# Mutating a minibinder against a Sen15 domain

A tyrosine, the second of an adjacent pair, stood near the end of the target chain, offering both an aromatic face and a hydroxyl group. The target was the tRNA-splicing endonuclease subunit Sen15 domain-containing protein of *Tieghemiomyces parasiticus*, possibly represented by just one domain.

Target sequence: METHPLYPDVAACCQTYPANTAALFQVYCDLLLERKWPEVKAVGSARLGRAVVLGRSRDAPETQLIVPINATEDLSAGLLDLIHAEALVHGPAAVCTLAIVGDDLTVLYYRVQAGIGV

Starting minibinder, 63 residues: GEFEEITLRLSSKGYAYLKFTDDGVRIIAYRKGRPIIEAIAPKDVDKELALAFALKLLEALRQ

Here is the predicted structure of the unmutated complex.
Amino acid sequence: METHPLYPDVAACCQTYPANTAALFQVYCDLLLERKWPEVKAVGSARLGRAVVLGRSRDAPETQLIVPINATEDLSAGLLDLIHAEALVHGPAAVCTLAIVGDDLTVLYYRVQAGIGV
Amino acid sequence: GEFEEITLRLSSKGYAYLKFTDDGVRIIAYRKGRPIIEAIAPKDVDKELALAFALKLLEALRQ
């Protein structure tokens, strides 16, 4: 990981929020290299107590808040609420996405939103 | 399009509804008849992984 040419792009986040560094790096590389997103940036979130990824895909204008999560990590309603609150900081139309990283380093992206009215 | 639907019930008040379609897997977690959270998985997601994620959401909402 630390010898990888892209590690410098996440190093500050990994130093500040060490708990999920492998998941963060895997998601950053997947979005930038595999999915070829034009905008991908690792950022720290004090609200979430972890580093996350802000990005924009080629297919949509809105910023996505992508939260790397190891597949073994339990979710909580509190964490999901904080994720939605954090997404709004980055834009009124921002999309929340959970990036579930498996032990085989496969990344699955689940777009999430609070319950639908009506 | 052909689809499959699965309902997972965690308690008498909560359940998750999964719909497998050509465009992806839609996962909606309900509590007391109201949708609480909706997730959209990749269309190529393995069925067992989608079910595992739905259970993860249900456990999150149990609290």

Every structure and outcome here reflects a computer model's reading of the interface rather than an experiment. A script chose the mutations, and each variant was compared with the parent, the best design up to that point. The starting design, which the model could not place reliably on the target, was the first parent.

## Round 1: p.Glu38Asp + p.Ala41Met

Modeling suggested that, upon p.Glu38Asp + p.Ala41Met, the binder lost affinity. Both mutations lay in its fourth strand, one shortening an acid and the other lengthening a nonpolar side chain. Neither variant nor parent had a dependable pose, so contacts could not explain the loss. The parent stayed.

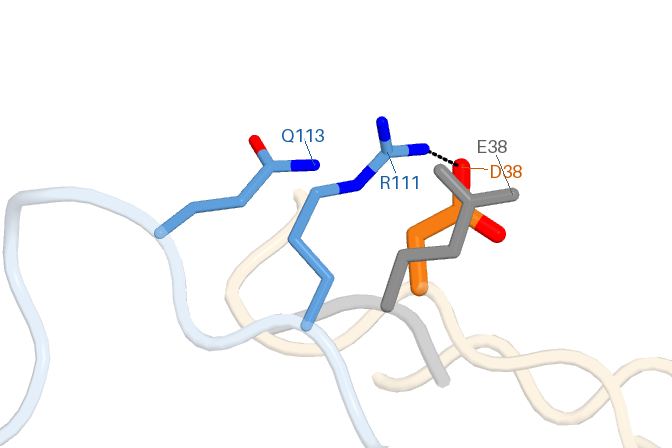
p.Glu38Asp near target Arg111 and Gln113, with the old binder laid onto the new pose, the old side chain gray, the new one orange and target residues blue. Throughout, dashed lines are the polar contacts of just the one model drawn; the discussion ignores those that don't recur across predictions.

## Round 2: p.Phe53Gln

The predicted effect of p.Phe53Gln was weaker binding. A polar amide replaced an aromatic ring in the binder's helix, but the placement remained too uncertain to interpret. The variant was dropped.

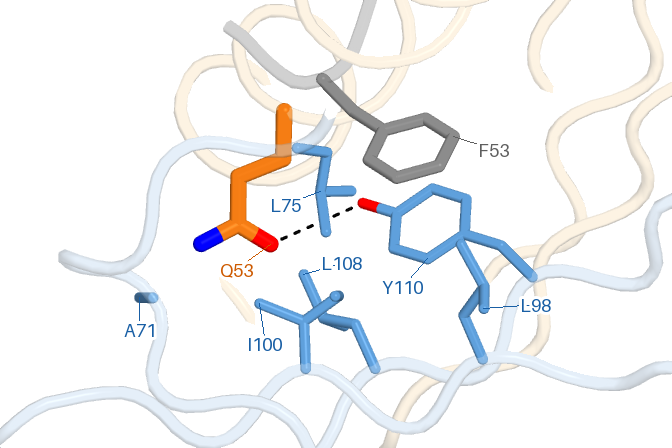
p.Phe53Gln with target Leu98, Ile100 and Tyr110.

## Round 3: p.Leu49Asp + p.Gln63Arg

Once p.Leu49Asp + p.Gln63Arg was introduced, the binder was predicted to bind far more tightly, and this variant became the parent. A credible pose emerged, with Asp49 of the binder's helix resting against target Leu108. Arg63, at the binder's tip, made no lasting contact.

An acid beside a leucine is no obvious match, and the contacts did not explain so large a gain. Neither mutation could be credited alone.

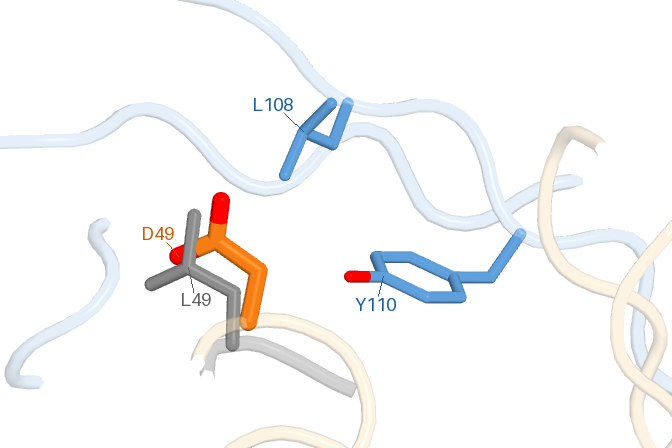
p.Leu49Asp with target Leu108 and Tyr110.

## Round 4: p.Phe53Val + p.Ala60Met

The model suggested that, upon p.Phe53Val + p.Ala60Met, the binder lost much of its affinity. In the parent, Phe53 lay against target Leu98, Ile100 and Tyr110. Further along the helix, Ala60 touched target Leu75 and Ser76 and formed a main-chain hydrogen bond with Ala77. The variant had no reliable pose and was discarded. Shrinking one side chain or enlarging the other could have been responsible.

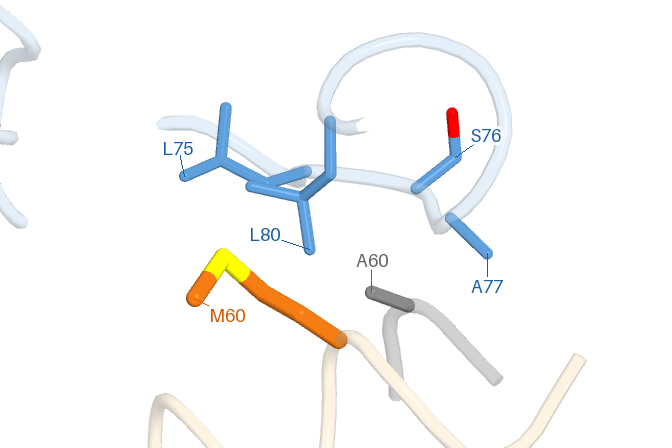
p.Ala60Met with target Leu75, Ser76, Ala77 and Leu80.

## Round 5: p.Ala60Pro

The expected effect of p.Ala60Pro was much weaker binding. The model could no longer place the binder. Proline lacks an amide hydrogen and distorts helices, so it probably disturbed the backbone where it met target Ala77. Ala60 was kept.

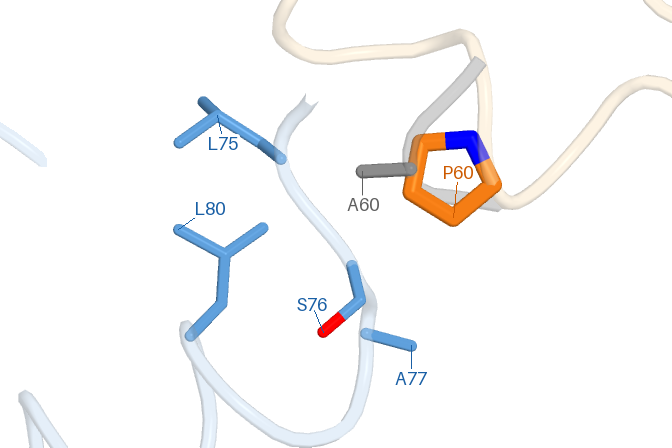
p.Ala60Pro with target Leu75, Ser76 and Ala77.

## Round 6: p.Asp49Glu

With p.Asp49Glu in place, the binder was predicted to bind more loosely. Glu49 still touched target Leu108, but binder Ile40 lost its packing against Arg111. The charge was unchanged, so the extra methylene may have nudged the binder out of its fit. Asp49 stayed.

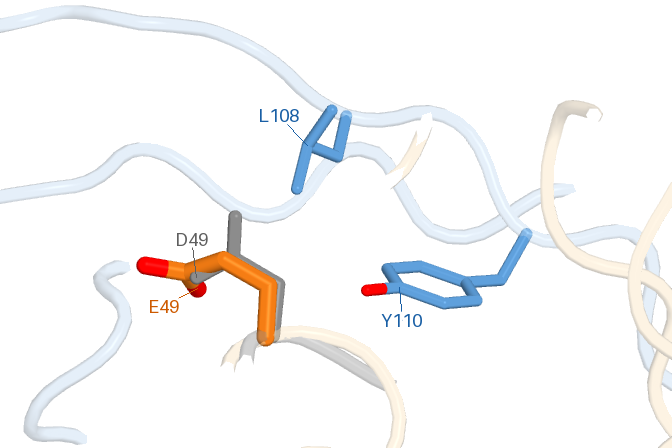
p.Asp49Glu with target Leu108 and Tyr110.

## Round 7: p.Glu38Tyr + p.Ile40Glu

Modeling suggested that, upon p.Glu38Tyr + p.Ile40Glu, the binder gained affinity, and both mutations were carried forward. Positions 38 and 40 kept their main-chain hydrogen bonds to target Gln113 and Arg111, respectively, as in paired β-strands. Tyr38 added contact with Gly115, whose lack of a side chain can let a ring lie close.

Glu40 gave up the isoleucine's packing against Arg111 and formed no salt bridge in exchange. Nearby, binder Pro42 came to rest on target Leu108 and Tyr110. The gain belonged to the pair.

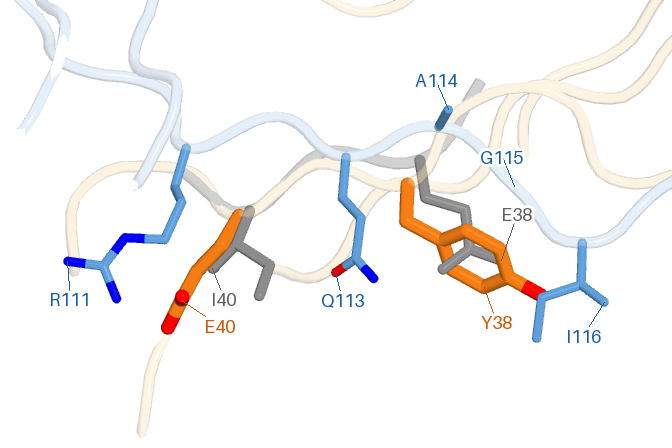
p.Glu38Tyr + p.Ile40Glu with target Arg111, Gln113 and Gly115.

## Round 8: p.Ile36Leu + p.Ala60Phe

The computed effect of p.Ile36Leu + p.Ala60Phe was far weaker binding. Ile36 had extended the strand pairing through a main-chain bond to target Gly115, and Ala60 had sat against Leu75 and Ser76. No trustworthy pose remained. A phenyl ring may have been too bulky at position 60, though the leucine could also have contributed. The parent was retained.

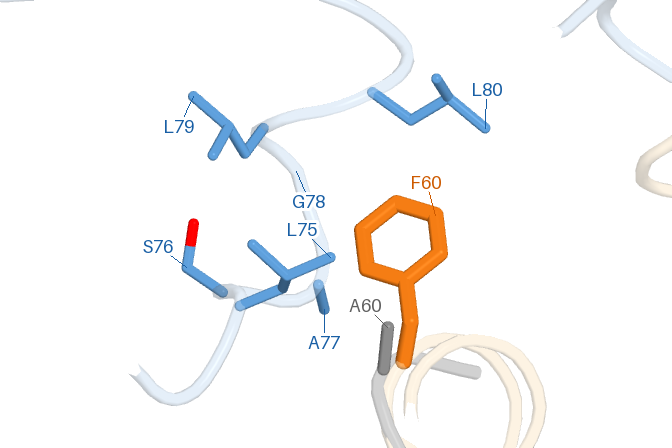
p.Ala60Phe with target Leu75, Ser76, Ala77 and Leu80.

## Round 9: p.Glu40Ala

Once it carried p.Glu40Ala, the binder was predicted to bind more tightly, making this variant the parent. The main-chain bond to target Arg111 persisted while the following loop changed its contacts. Binder Asp44 formed a salt bridge with target Arg35, and Val45 replaced Pro42 against Leu108 and Tyr110.

The smaller side chain perhaps let that loop settle better. An acid next to an arginine had evidently not been needed.

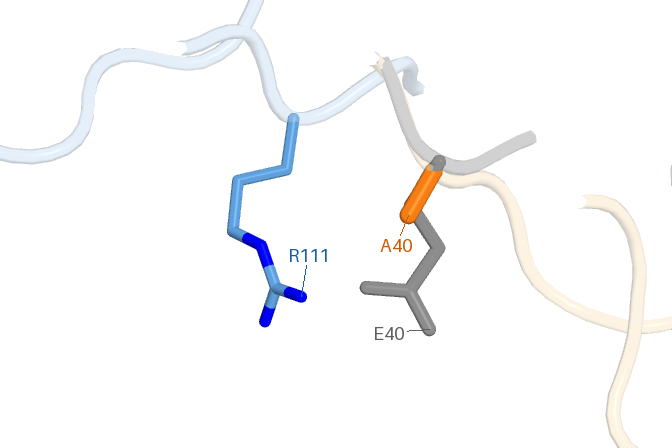
p.Glu40Ala with target Arg111.

## Round 10: p.Ala40Glu + p.Glu59Ser

The model indicated that, upon p.Ala40Glu + p.Glu59Ser, the binder lost affinity. The main-chain bond to target Arg111 survived, but the Asp44 salt bridge and the Val45 packing disappeared. Binder position 59 had no persistent contact in either form. This reversal of round 9 pointed to Glu40, although the serine was not tested alone. The parent stayed.

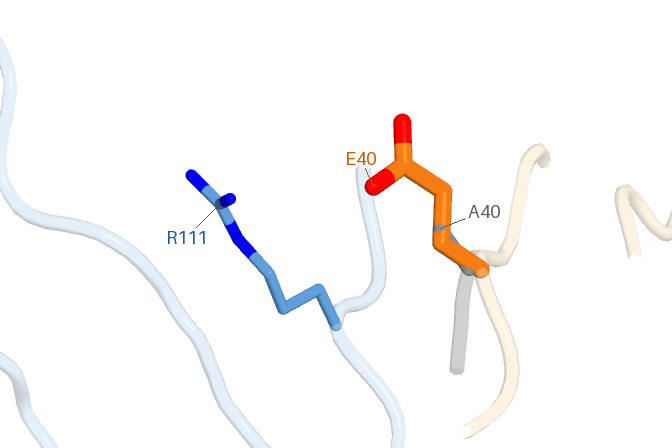
p.Ala40Glu with target Arg111.

## Round 11: p.Lys32Glu

The expected effect of p.Lys32Glu was neither stronger nor weaker binding. This binder loop position lay clear of the target with either charge, which probably explained the indifference. Lys32 was kept.

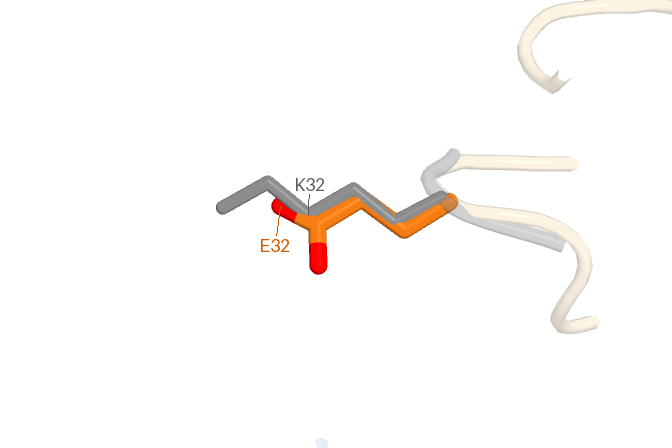
p.Lys32Glu, with no target residue near enough to be drawn.

## Round 12: p.Pro42Leu

With p.Pro42Leu in place, the binder was predicted to bind far more loosely. Both proline and leucine only grazed target Tyr109, yet the pose shifted and binder Phe53 lost the contact it had by then made with Val112. Proline's rigidity may have shaped the loop leading from strand to helix. The mutation was rejected.

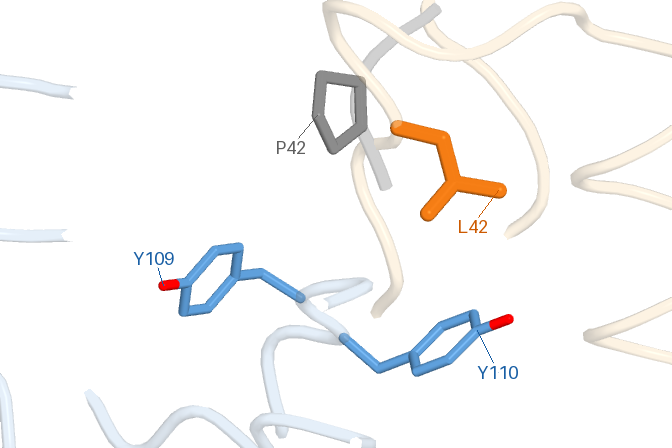
p.Pro42Leu with target Tyr109 and Tyr110.

## Round 13: p.Ile36Asn + p.Phe53Gln

Modeling suggested that, upon p.Ile36Asn + p.Phe53Gln, the binder lost a great deal of affinity. Ile36 had bonded to the backbone of target Gly115, and Phe53 had covered Leu98, Ile100, Tyr110 and Val112. The variant had no dependable pose and was dropped. Glutamine is ill suited to such a nonpolar patch and asparagine favors strands less than isoleucine does, so either could have hurt.

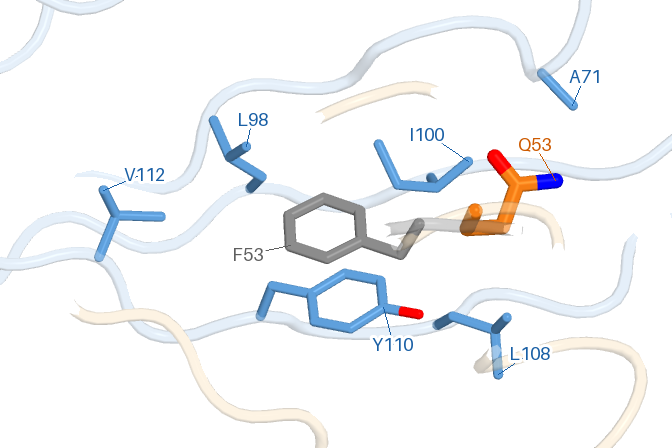
p.Phe53Gln with target Leu98, Ile100, Tyr110 and Val112.

## Round 14: p.Ile37Tyr + p.Lys43Glu

The predicted effect of p.Ile37Tyr + p.Lys43Glu was little change in binding. In the binder's strand, Ile37 had only brushed the target, whereas Tyr37 lay against Leu80, His84, Val112, Gln113 and Ala114 and hydrogen-bonded to His84. Loop position 43 made no steady contact either way. Binder Phe53, however, lost touch with Val112, possibly offsetting the new interactions. The parent stayed.

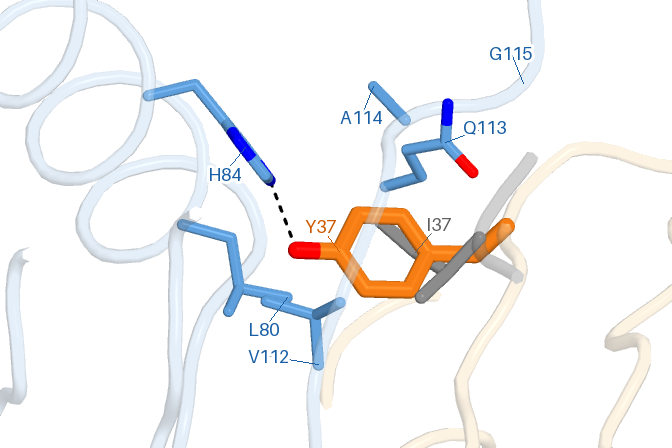
p.Ile37Tyr with target Leu80, His84, Val112, Gln113 and Ala114.

## Round 15: p.Ala60Val

Once given p.Ala60Val, the binder was predicted to bind more loosely. Valine kept the contacts with target Leu75 and Ser76 and added packing against Ala77 and Leu80. But the main-chain bond to Ala77 was lost, as was the contact between binder Phe53 and Val112. The branched side chain probably propped the helix away, so the added packing came at a cost. Ala60 remained.

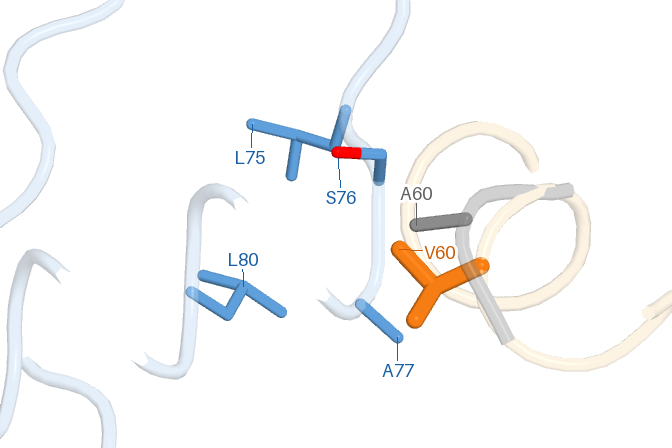
p.Ala60Val with target Leu75, Ser76, Ala77 and Leu80.

## Round 16: p.Ala41Arg

The model suggested that, upon p.Ala41Arg, the binder lost much of its affinity. The methyl group of Ala41 had sat against target Tyr110, and with arginine the placement became uncertain. A long, charged side chain probably could not fit there. The variant was discarded.

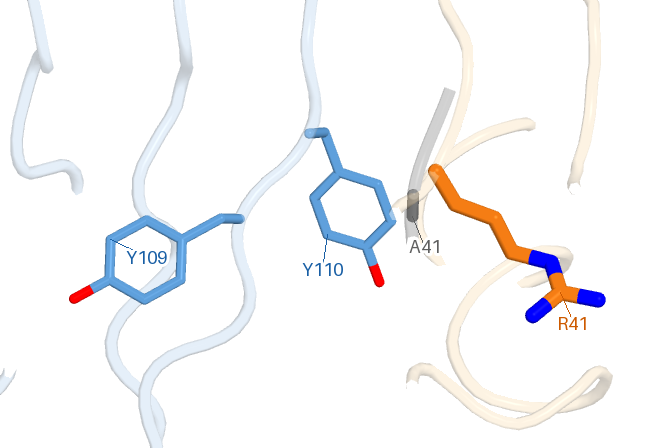
p.Ala41Arg with target Tyr109 and Tyr110.

## Round 17: p.Val45Trp + p.Lys56Leu

The expected effect of p.Val45Trp + p.Lys56Leu was far weaker binding. Val45 had nestled against target Leu108 and Tyr110. Lys56, in the binder's helix, had lain along target Leu75 and hydrogen-bonded to the backbone of Ala71 and Glu73. Leucine cannot make those side-chain bonds, and tryptophan may have crowded its site, but their effects were not separated. No reliable pose survived, and the parent stayed.

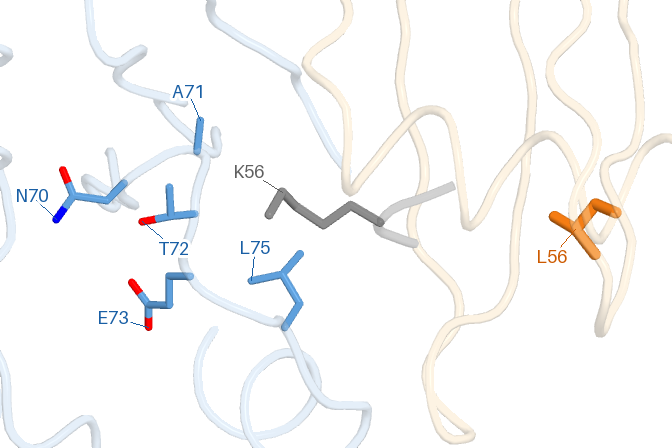
p.Lys56Leu with target Ala71, Glu73 and Leu75, the variant laid onto the earlier design's pose.

## Round 18: p.Phe53Val

With p.Phe53Val alone, the binder was predicted to bind far more loosely. The ring had spanned target Leu98, Ile100, Tyr110 and Val112, and without it the model found no convincing placement. Valine, though hydrophobic, was presumably too short to fill the patch. Phe53 was kept.

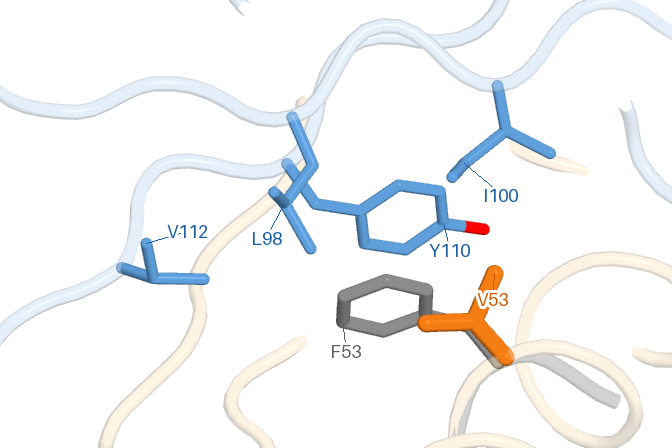
p.Phe53Val with target Leu98, Ile100, Tyr110 and Val112.

## The final design

The best design was the round 9 variant, which differed from the start by p.Glu38Tyr + p.Ile40Ala + p.Leu49Asp + p.Gln63Arg. Its interface was modeled with confidence, and its predicted binding was far stronger than that of the starting design.

Final sequence: GEFEEITLRLSSKGYAYLKFTDDGVRIIAYRKGRPIIYAAAPKDVDKEDALAFALKLLEALRR

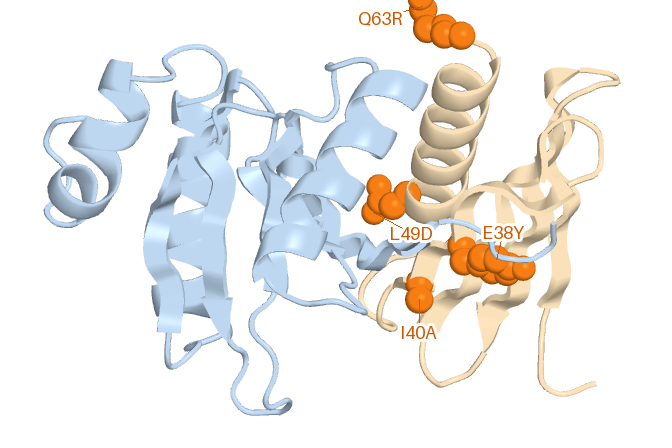
The final complex, with the target pale blue, the binder pale orange and side chains that differ from the start as orange spheres.

## What the target asked of a binder

The predictions favored a binder strand paired with the target's, with main-chain bonds from Ile36, Tyr38 and Ala40 to target Gly115, Gln113 and Arg111. Alanine outperformed glutamate at position 40, while tyrosine at 38 was supported only as part of a pair.

Target Tyr110 lay at the heart of the modeled interface. Around it, the predictions favored a large aromatic at binder position 53, also covering Leu98, Ile100 and Val112, and a small alanine at 41, with the compact Val45 alongside. At 49 they preferred aspartate to glutamate; that residue touched target Leu108 and, in the final model, hydrogen-bonded through its backbone to Tyr110.

At the margins, the favored design kept binder Asp44 paired with target Arg35, Lys56 bonded to the backbone of Ala71 and Glu73, and Ala60 small enough to reach the backbone of Ala77. The predictions argued against bulk or proline at 60, arginine at 41, a smaller or polar residue at 53, and loss of the loop's Pro42. Extra contacts brought no predicted benefit when existing ones were given up to make them.